The target is a LAGLIDADG endonuclease from Fusarium.

Target sequence: MTDFWQARVYDQRNLKGSHEDVHGYKCGNVGSSKFKVNSIHLRSKTFCYLYQKKDCKGSRIYVSRDVNDLHLDTVNSVLCVNNPN

Starting minibinder sequence: SSTHTAIAGKNLYVIFLDQDEKDPNIYTVEIDIFVVGADIPNPRKLRKGPFKSKKKAAKAIKKFLKSLLKAAPVQFLDEDGRVISEDEQLKLVN

Predicted structure:
């Protein structure tokens, strides 16, 4: 349960470098001064909303598949949902 | 700014209560609608508002959730993805 992640954000492009796990159905804060989000990997049947602000506030970007190069200034929080069978 | 999730019939609903970035007295509701189990490249979107208060936006969310209950059995989900009662869900919409 604590090891079950829905998405991983990476500090380098192409799903490389260090990663942080995002669990489903709740807002997860990501990134830091030492970790800039540059790519994201989603598990099967997962979609996510990426936010520039913490705590899933403000404008969001919807992603439904892996993104190898996000081209975003900052990503500070992520909300992921699993679309069950 | 809050998010609510429900499964009703063949659909998964993700409901956002958003405060306008330019006018903090203005709130909108956005509802993303997904077909359960399908690939999700483009959800259908519904938008409600603008509303002149957070309470009016929350009331619109409650009205929408109640309309789902009239049409089909509904599973309300909390922020951990656990099924919660209608009463518990309505308390979260504020």
């Amino acid at each position: 349960m604590t090891d079950f992640w829905q998405a991983r954000v990476y500090d380098q492009r192409n799903l490389k470098g260090s990663h942080e796990d995002v669990h489903g159905y709740k807002c997860g804060n990501v990134g830091s001064s030492k970790f800039k989000v540059n790519s994201i990997h989603l598990r099967s049947k997962t979609f996510c909303y990426l936010y520039q602000k913490k705590d899933c506030k403000g404008s969001r970007i919807y992603v439904s598949r892996d993104v190898n190069d996000l081209h975003l200034d900052t990503v500070n929080s992520v909300l992921c949902v699993n679309n069950p069978n | 700014s809050s998010t609510h999730t429900a499964i009703a019939g063949k659909n998964l609903y993700v409901i956002f209560l958003d405060q306008d970035e330019k006018d903090p007295n203005i709130y909108t509701v956005e509802i993303d609608i997904f077909v359960v189990g399908a690939d999700i490249p483009n959800p259908r979107k519904l938008r409600k508002g603008p509303f002149k208060s957070k309470k009016k936006a929350a009331k619109a969310i409650k009205k929408f959730l109640k309309s789902l209950l009239k049409a089909a059995p509904v599973q309300f989900l909390d922020e951990d993805g656990r099924v919660i009662s209608e009463d518990e869900q309505l308390k979260l919409v504020n």

All structures and binding outcomes here are computed predictions, not measurements.

What happens when the first trial makes the mutation D80N in a binder loop? Predicted affinity is essentially unchanged. The aspartate forms a salt bridge with target K26, whereas the neutral asparagine only grazes target Y25 and K26. That charge pair appears to contribute little. The starting design remains the incumbent, the best design so far and the basis of the next trial.

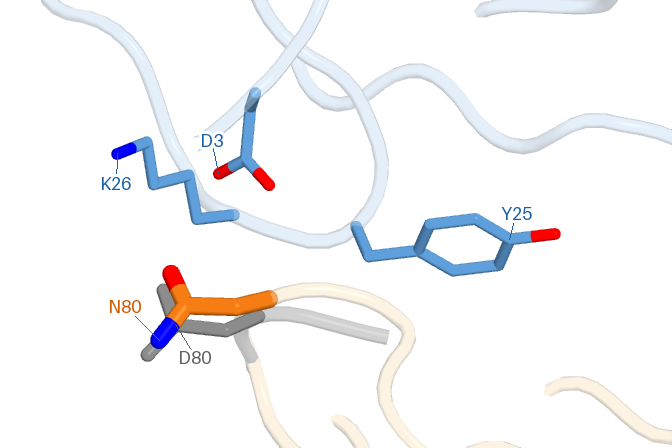
D80N is shown with target D3, Y25 and K26, with the old side chain gray, the new one orange and target residues blue. Here and below, any dashes link polar atoms that lie close in one sampled model; the text follows the consensus of the predictions, so the two can differ.

How does F16W, in the binder's second strand, compare? It ranks far lower and is dropped. The phenylalanine rests against target Y49 and R60, but the tryptophan variant cannot be placed reliably on the target. The larger ring may not fit, though there are no dependable new contacts to confirm this.

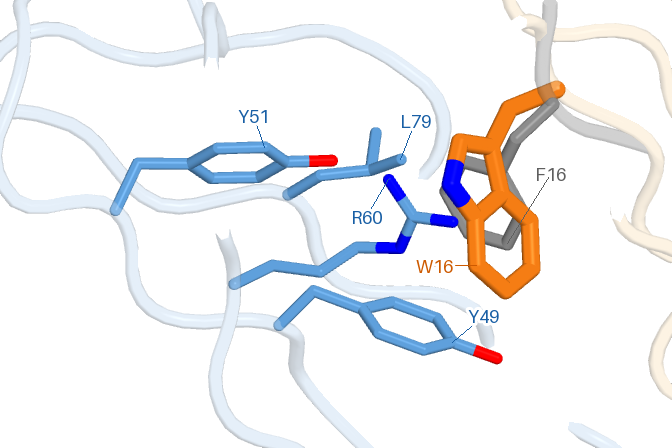
F16W is shown with target Y49, Y51, R60 and L79, with the variant laid onto the earlier design's pose.

What does shortening an acidic binder loop residue with E79D do? The rank holds level, and the incumbent stays. A hydrogen bond between the backbones of binder E79 and target K26 gives way to packing against the same lysine, apparently an even exchange.

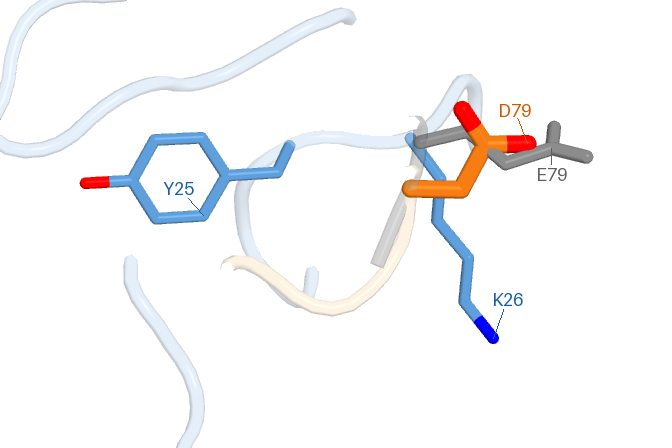
E79D is shown with target Y25 and K26.

What about T5F, in the binder's first strand? Predicted affinity increases, and this variant becomes the incumbent. The threonine has no consistent partner, while the phenylalanine reaches target Y25, L79 and V81. Covering these aromatic and aliphatic side chains with a nonpolar ring probably outweighs the loss of contact between binder L12 and target N83.

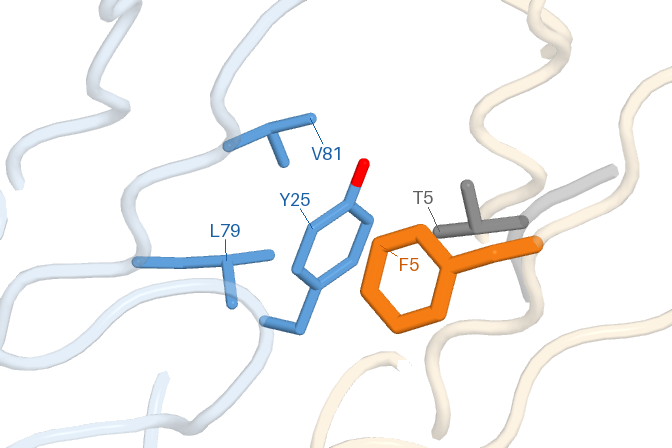
T5F is shown with target Y25, L79 and V81.

How do two binder loop mutations, S1W and V36H, fare together? The pair ranks lower, so neither is kept. Binder W1 lies against target K57 and G58, where serine only skims C56 and K57. Binder position 36 shifts its packing from target P84 to N85, and its neighbor G37 loses backbone hydrogen bonds to target N83 and P84. Binder E21 also loses its bond to the backbone of target S59, although binder L12 gains contact with target V81. A disturbed loop around G37 is a plausible cause, but this trial cannot separate the mutations.

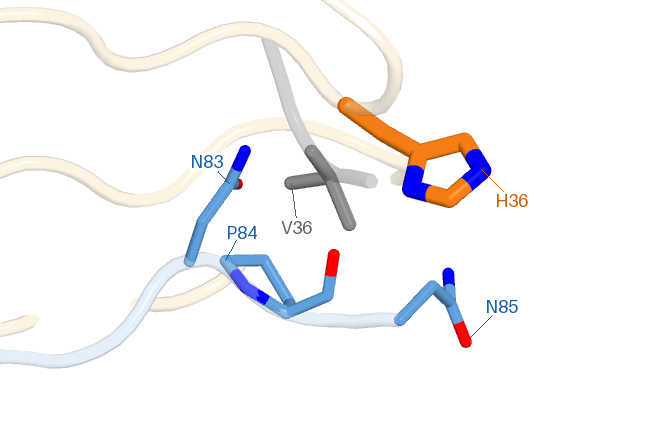
V36H is shown with target N83, P84 and N85.

Does Y27W, in the binder's third strand, change the ranking? It makes no appreciable difference and is not adopted. Neither aromatic side chain keeps contact with the target, which fits a position outside the interface.

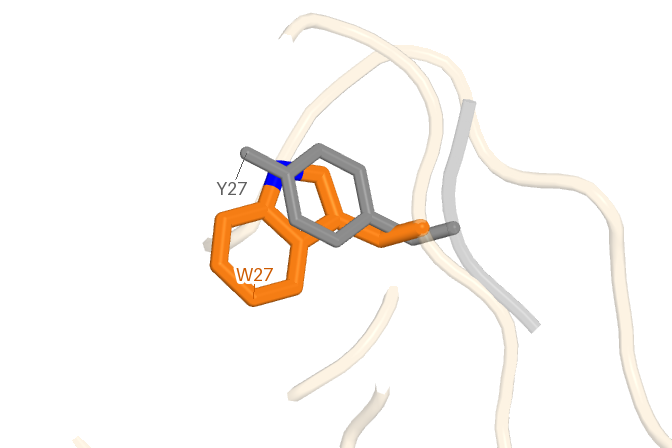
Y27W is shown with no target residue close enough to draw.

What follows from combining E30N in the binder's third strand with P41S in a loop? The variant ranks higher, and both mutations carry forward. Binder position 30 gives up a salt bridge with target R60, and position 41 gives up a backbone hydrogen bond to target Y62, leaving only glancing contacts. Meanwhile, binder V14 gains packing against target F47, and binder I40 against target K45 and F47. Closer nonpolar packing may more than repay the lost polar contacts, though neither mutation can be credited alone.

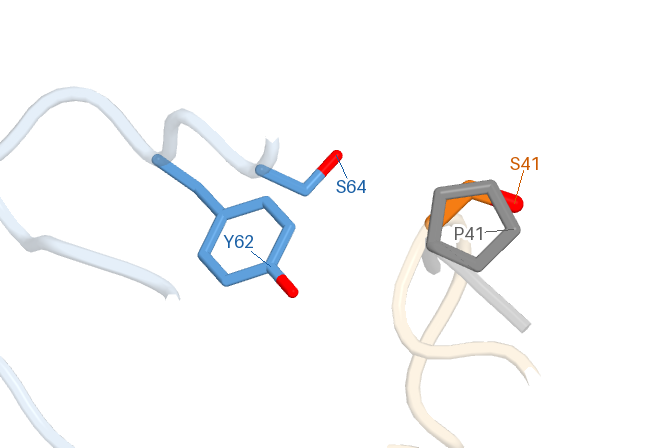
P41S is shown with target Y62 and S64.

Where does the binder land with S1L at its tip and F5I in its first strand? It ranks alongside the incumbent, which stays. Position 1 has no lasting target contact before or after. The isoleucine keeps target Y25 but loses L79 and V81, while binder L12 regains target N83. A smaller hydrophobic residue seems tolerable at position 5, at least in this pairing.

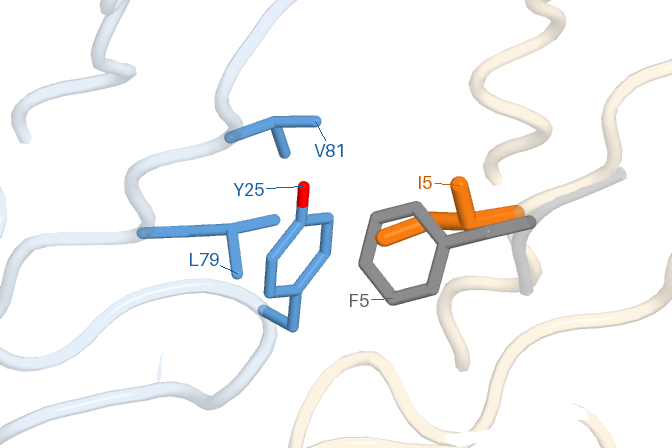
F5I is shown with target Y25, L79 and V81.

What is the effect of P43D in a binder loop? Predicted affinity decreases, so proline is retained. Its ring sits against target Y62, whereas the aspartate finds no stable partner. Binder N42 takes up contact with that tyrosine, but binder A38 loses its backbone hydrogen bond to target N83. Proline probably supplies both a nonpolar surface and a useful constraint on the loop.

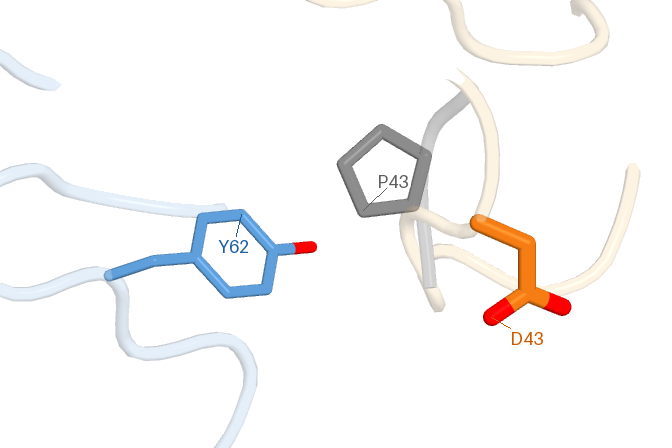
P43D is shown with target Y62.

And if A38G removes a methyl group from the same binder loop? Predicted affinity increases, giving a new incumbent. Both residues hydrogen-bond through their backbone to target N83, and binder E21 loses its bond to the backbone of target S59, so the contacts do not explain the gain. Glycine may let the loop adopt a less strained shape.

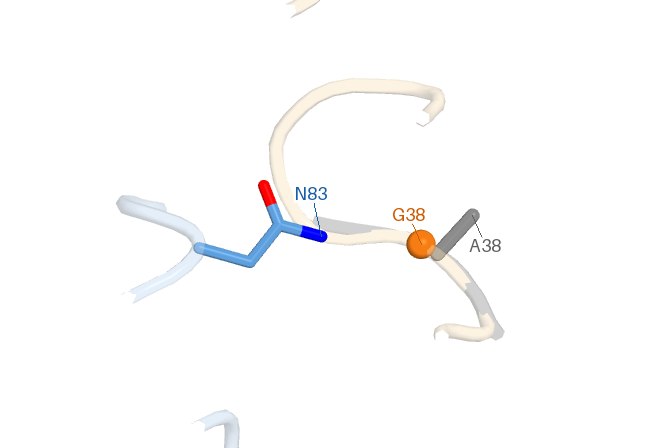
A38G is shown with target N83.

How does the binder respond to V74T in its fifth strand? It ranks higher, and T74 joins the incumbent. Neither valine nor the similarly shaped but polar threonine holds a contact with the target. Binder E21 recovers its hydrogen bond to the backbone of target S59, but how the mutation produces the gain is unclear; the effect is presumably indirect.

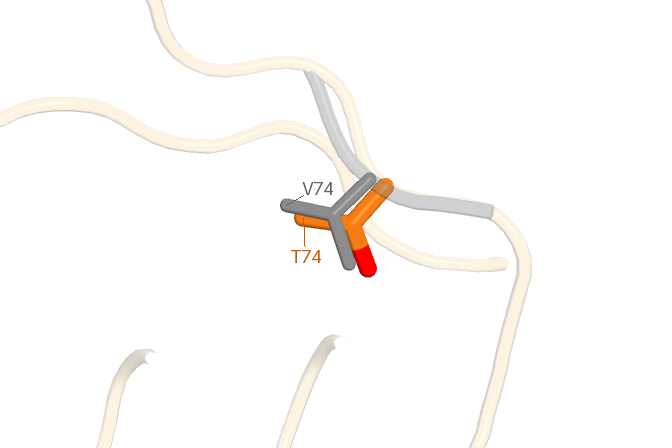
V74T is shown with no target residue near enough to draw.

What comes of F16S in the binder's second strand? Predicted affinity decreases, and the incumbent keeps F16. Serine hydrogen-bonds to target R60 but gives up the ring's packing against target Y49 and R60. Although binder V14 now reaches Y49, the new contacts apparently cannot replace a broad aromatic face.

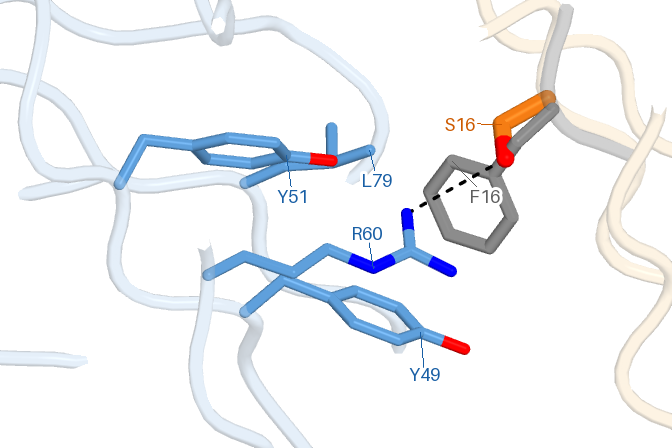
F16S is shown with target Y49, Y51, R60 and L79.

How does D32H, in the binder's third strand, measure up? The two designs rank about equally, so D32 stays. Histidine, like aspartate, both hydrogen-bonds to target Y49 and lies against it. Preserving those interactions seems to matter more than carrying a negative charge.

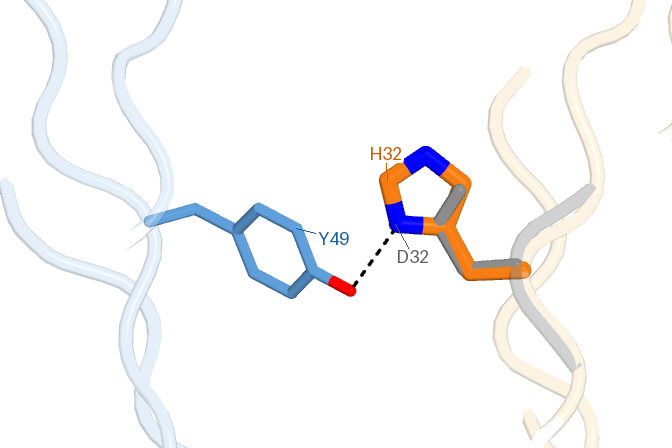
D32H is shown with target Y49.

What if the binder takes F16L in its second strand and F34K in its third? Predicted affinity decreases sharply, and both are discarded. Leucine still touches target Y49 and R60, and lysine still touches target F47 and Y62, even adding a hydrogen bond to Y62. Binder V14 also gains target Y49, so the list of partners does not explain the drop. Removing two aromatic faces and placing a charge beside target F47 could be costly, but each mutation's share is unknown.

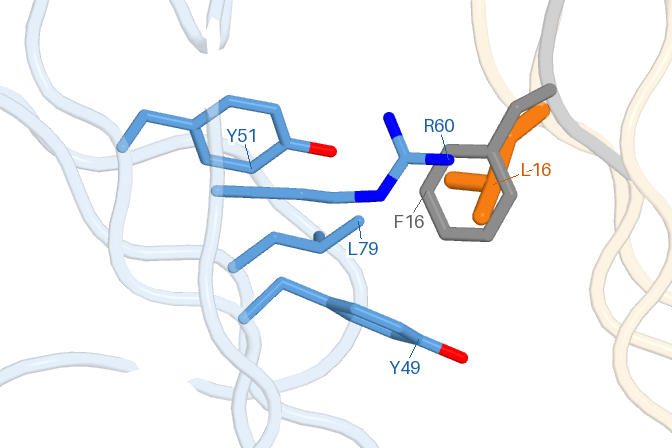
F16L is shown with target Y49, Y51, R60 and L79.

What does F5I do by itself in the binder's first strand? Predicted affinity stays about the same, and F5 remains. Isoleucine contacts target Y25 and V81 but, unlike phenylalanine, misses L79. This suggests that the patch needs hydrophobic bulk without strictly requiring a ring.

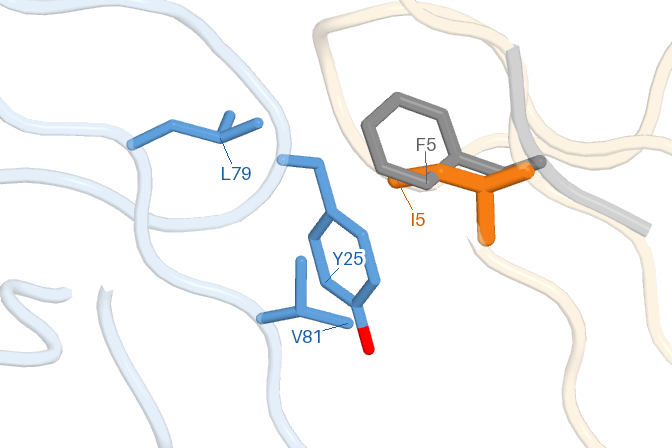
F5I is shown with target Y25, L79 and V81.

Does the binder loop mutation D80S move the ranking? The result is a near tie, leaving the incumbent in place. In this design the aspartate only brushes target M1, T2, Y25 and K26, and serine only brushes Y25. As with D80N, little seems to depend on this side chain.

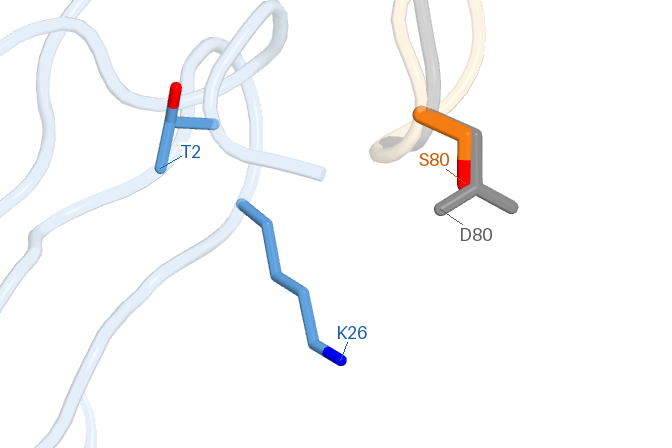
D80S is shown with target T2 and K26.

How does T3R play out in the binder's first strand? It ranks level with the incumbent and is not carried forward. Arginine preserves the threonine's contact with target L79 and adds a hydrogen bond to the backbone of target C56. Binder F16 also gains target L79, and binder D80 forms a salt bridge with target K26. These additions bring no clear benefit, perhaps because immobilizing a long, charged side chain has its own cost.

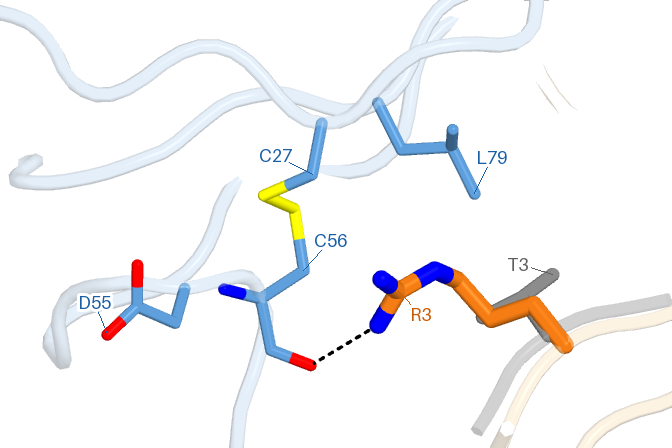
T3R is shown with target C27, D55, C56 and L79.

What happens with F5K in that same binder strand? The variant ranks lower and is set aside. Lysine hydrogen-bonds to the backbone of target Y25 and touches V81, but lacks the ring's packing against Y25 and L79. Binder V14 gains target V81, while binder I40 loses target K45, binder L77 loses target Y25, and binder E21 loses its bond to the target S59 backbone. Since phenylalanine and isoleucine both serve here, a charged group probably suits this nonpolar patch poorly.

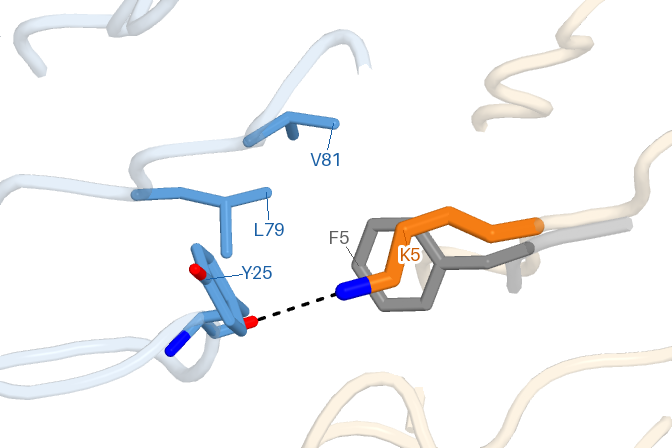
F5K is shown with target Y25, L79 and V81.

What results from K59N in the binder's helix together with Q75K in its fifth strand? Predicted affinity is much the same, and neither mutation is kept. Neither position engages the target consistently before or after, which fits the lack of effect.

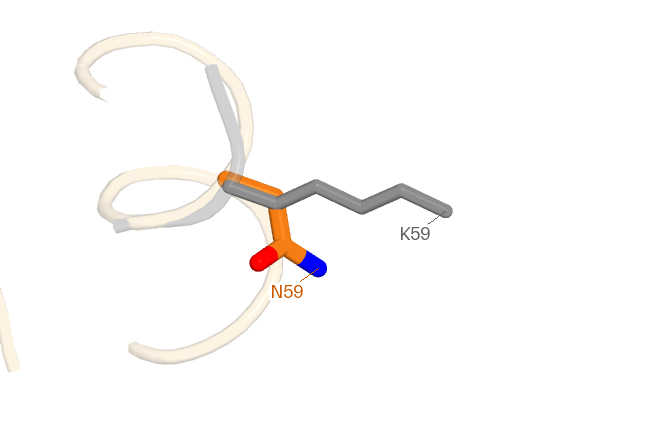
K59N is shown with no target residue close enough to draw.

The best design overall is the incumbent carrying T5F, E30N, A38G, P41S and V74T. It ranks far higher than the starting design, and its interface is predicted with confidence.

Final minibinder sequence: SSTHFAIAGKNLYVIFLDQDEKDPNIYTVNIDIFVVGGDISNPRKLRKGPFKSKKKAAKAIKKFLKSLLKAAPTQFLDEDGRVISEDEQLKLVN

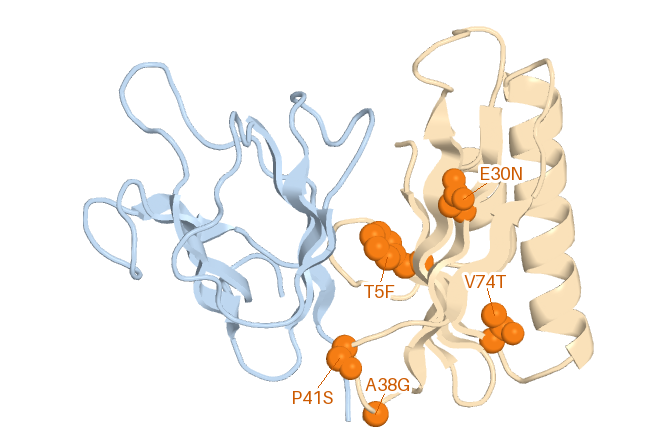
The whole final complex is shown with the target pale blue, the binder pale orange and the side chains that differ from the start as orange spheres.

For this target, the predictions favor a binder whose strands present a largely hydrophobic face. Binder position 5 needs a substantial nonpolar side chain, phenylalanine or isoleucine, at the patch formed by target Y25, L79 and V81. Binder position 16 favors phenylalanine against target Y49 and R60. Binder L12, V14, F34 and I40 gather around target F47, while binder F34 and P43 cover target Y62. Keeping F34 is prudent, although it is never changed on its own.

Polar contacts complete the modelled interface. Binder D18 pairs with target R60, binder E21 bonds to target S59, and either aspartate or histidine at binder position 32 bonds to target Y49. The backbone of binder V35, G37 and G38 holds the target loop at N83 and P84, with glycine preferred to alanine at position 38. The predictions also favor binder N30 and S41 as a pair, and T74, apparently through indirect effects.

The changes to avoid in the binder are lysine or threonine at position 5, tryptophan or serine at 16, aspartate at 43, and the combinations F16L with F34K and S1W with V36H. An extra hydrogen bond or salt bridge does not by itself raise predicted affinity here, and trading aromatic packing for a hydrogen bond tends to lower it.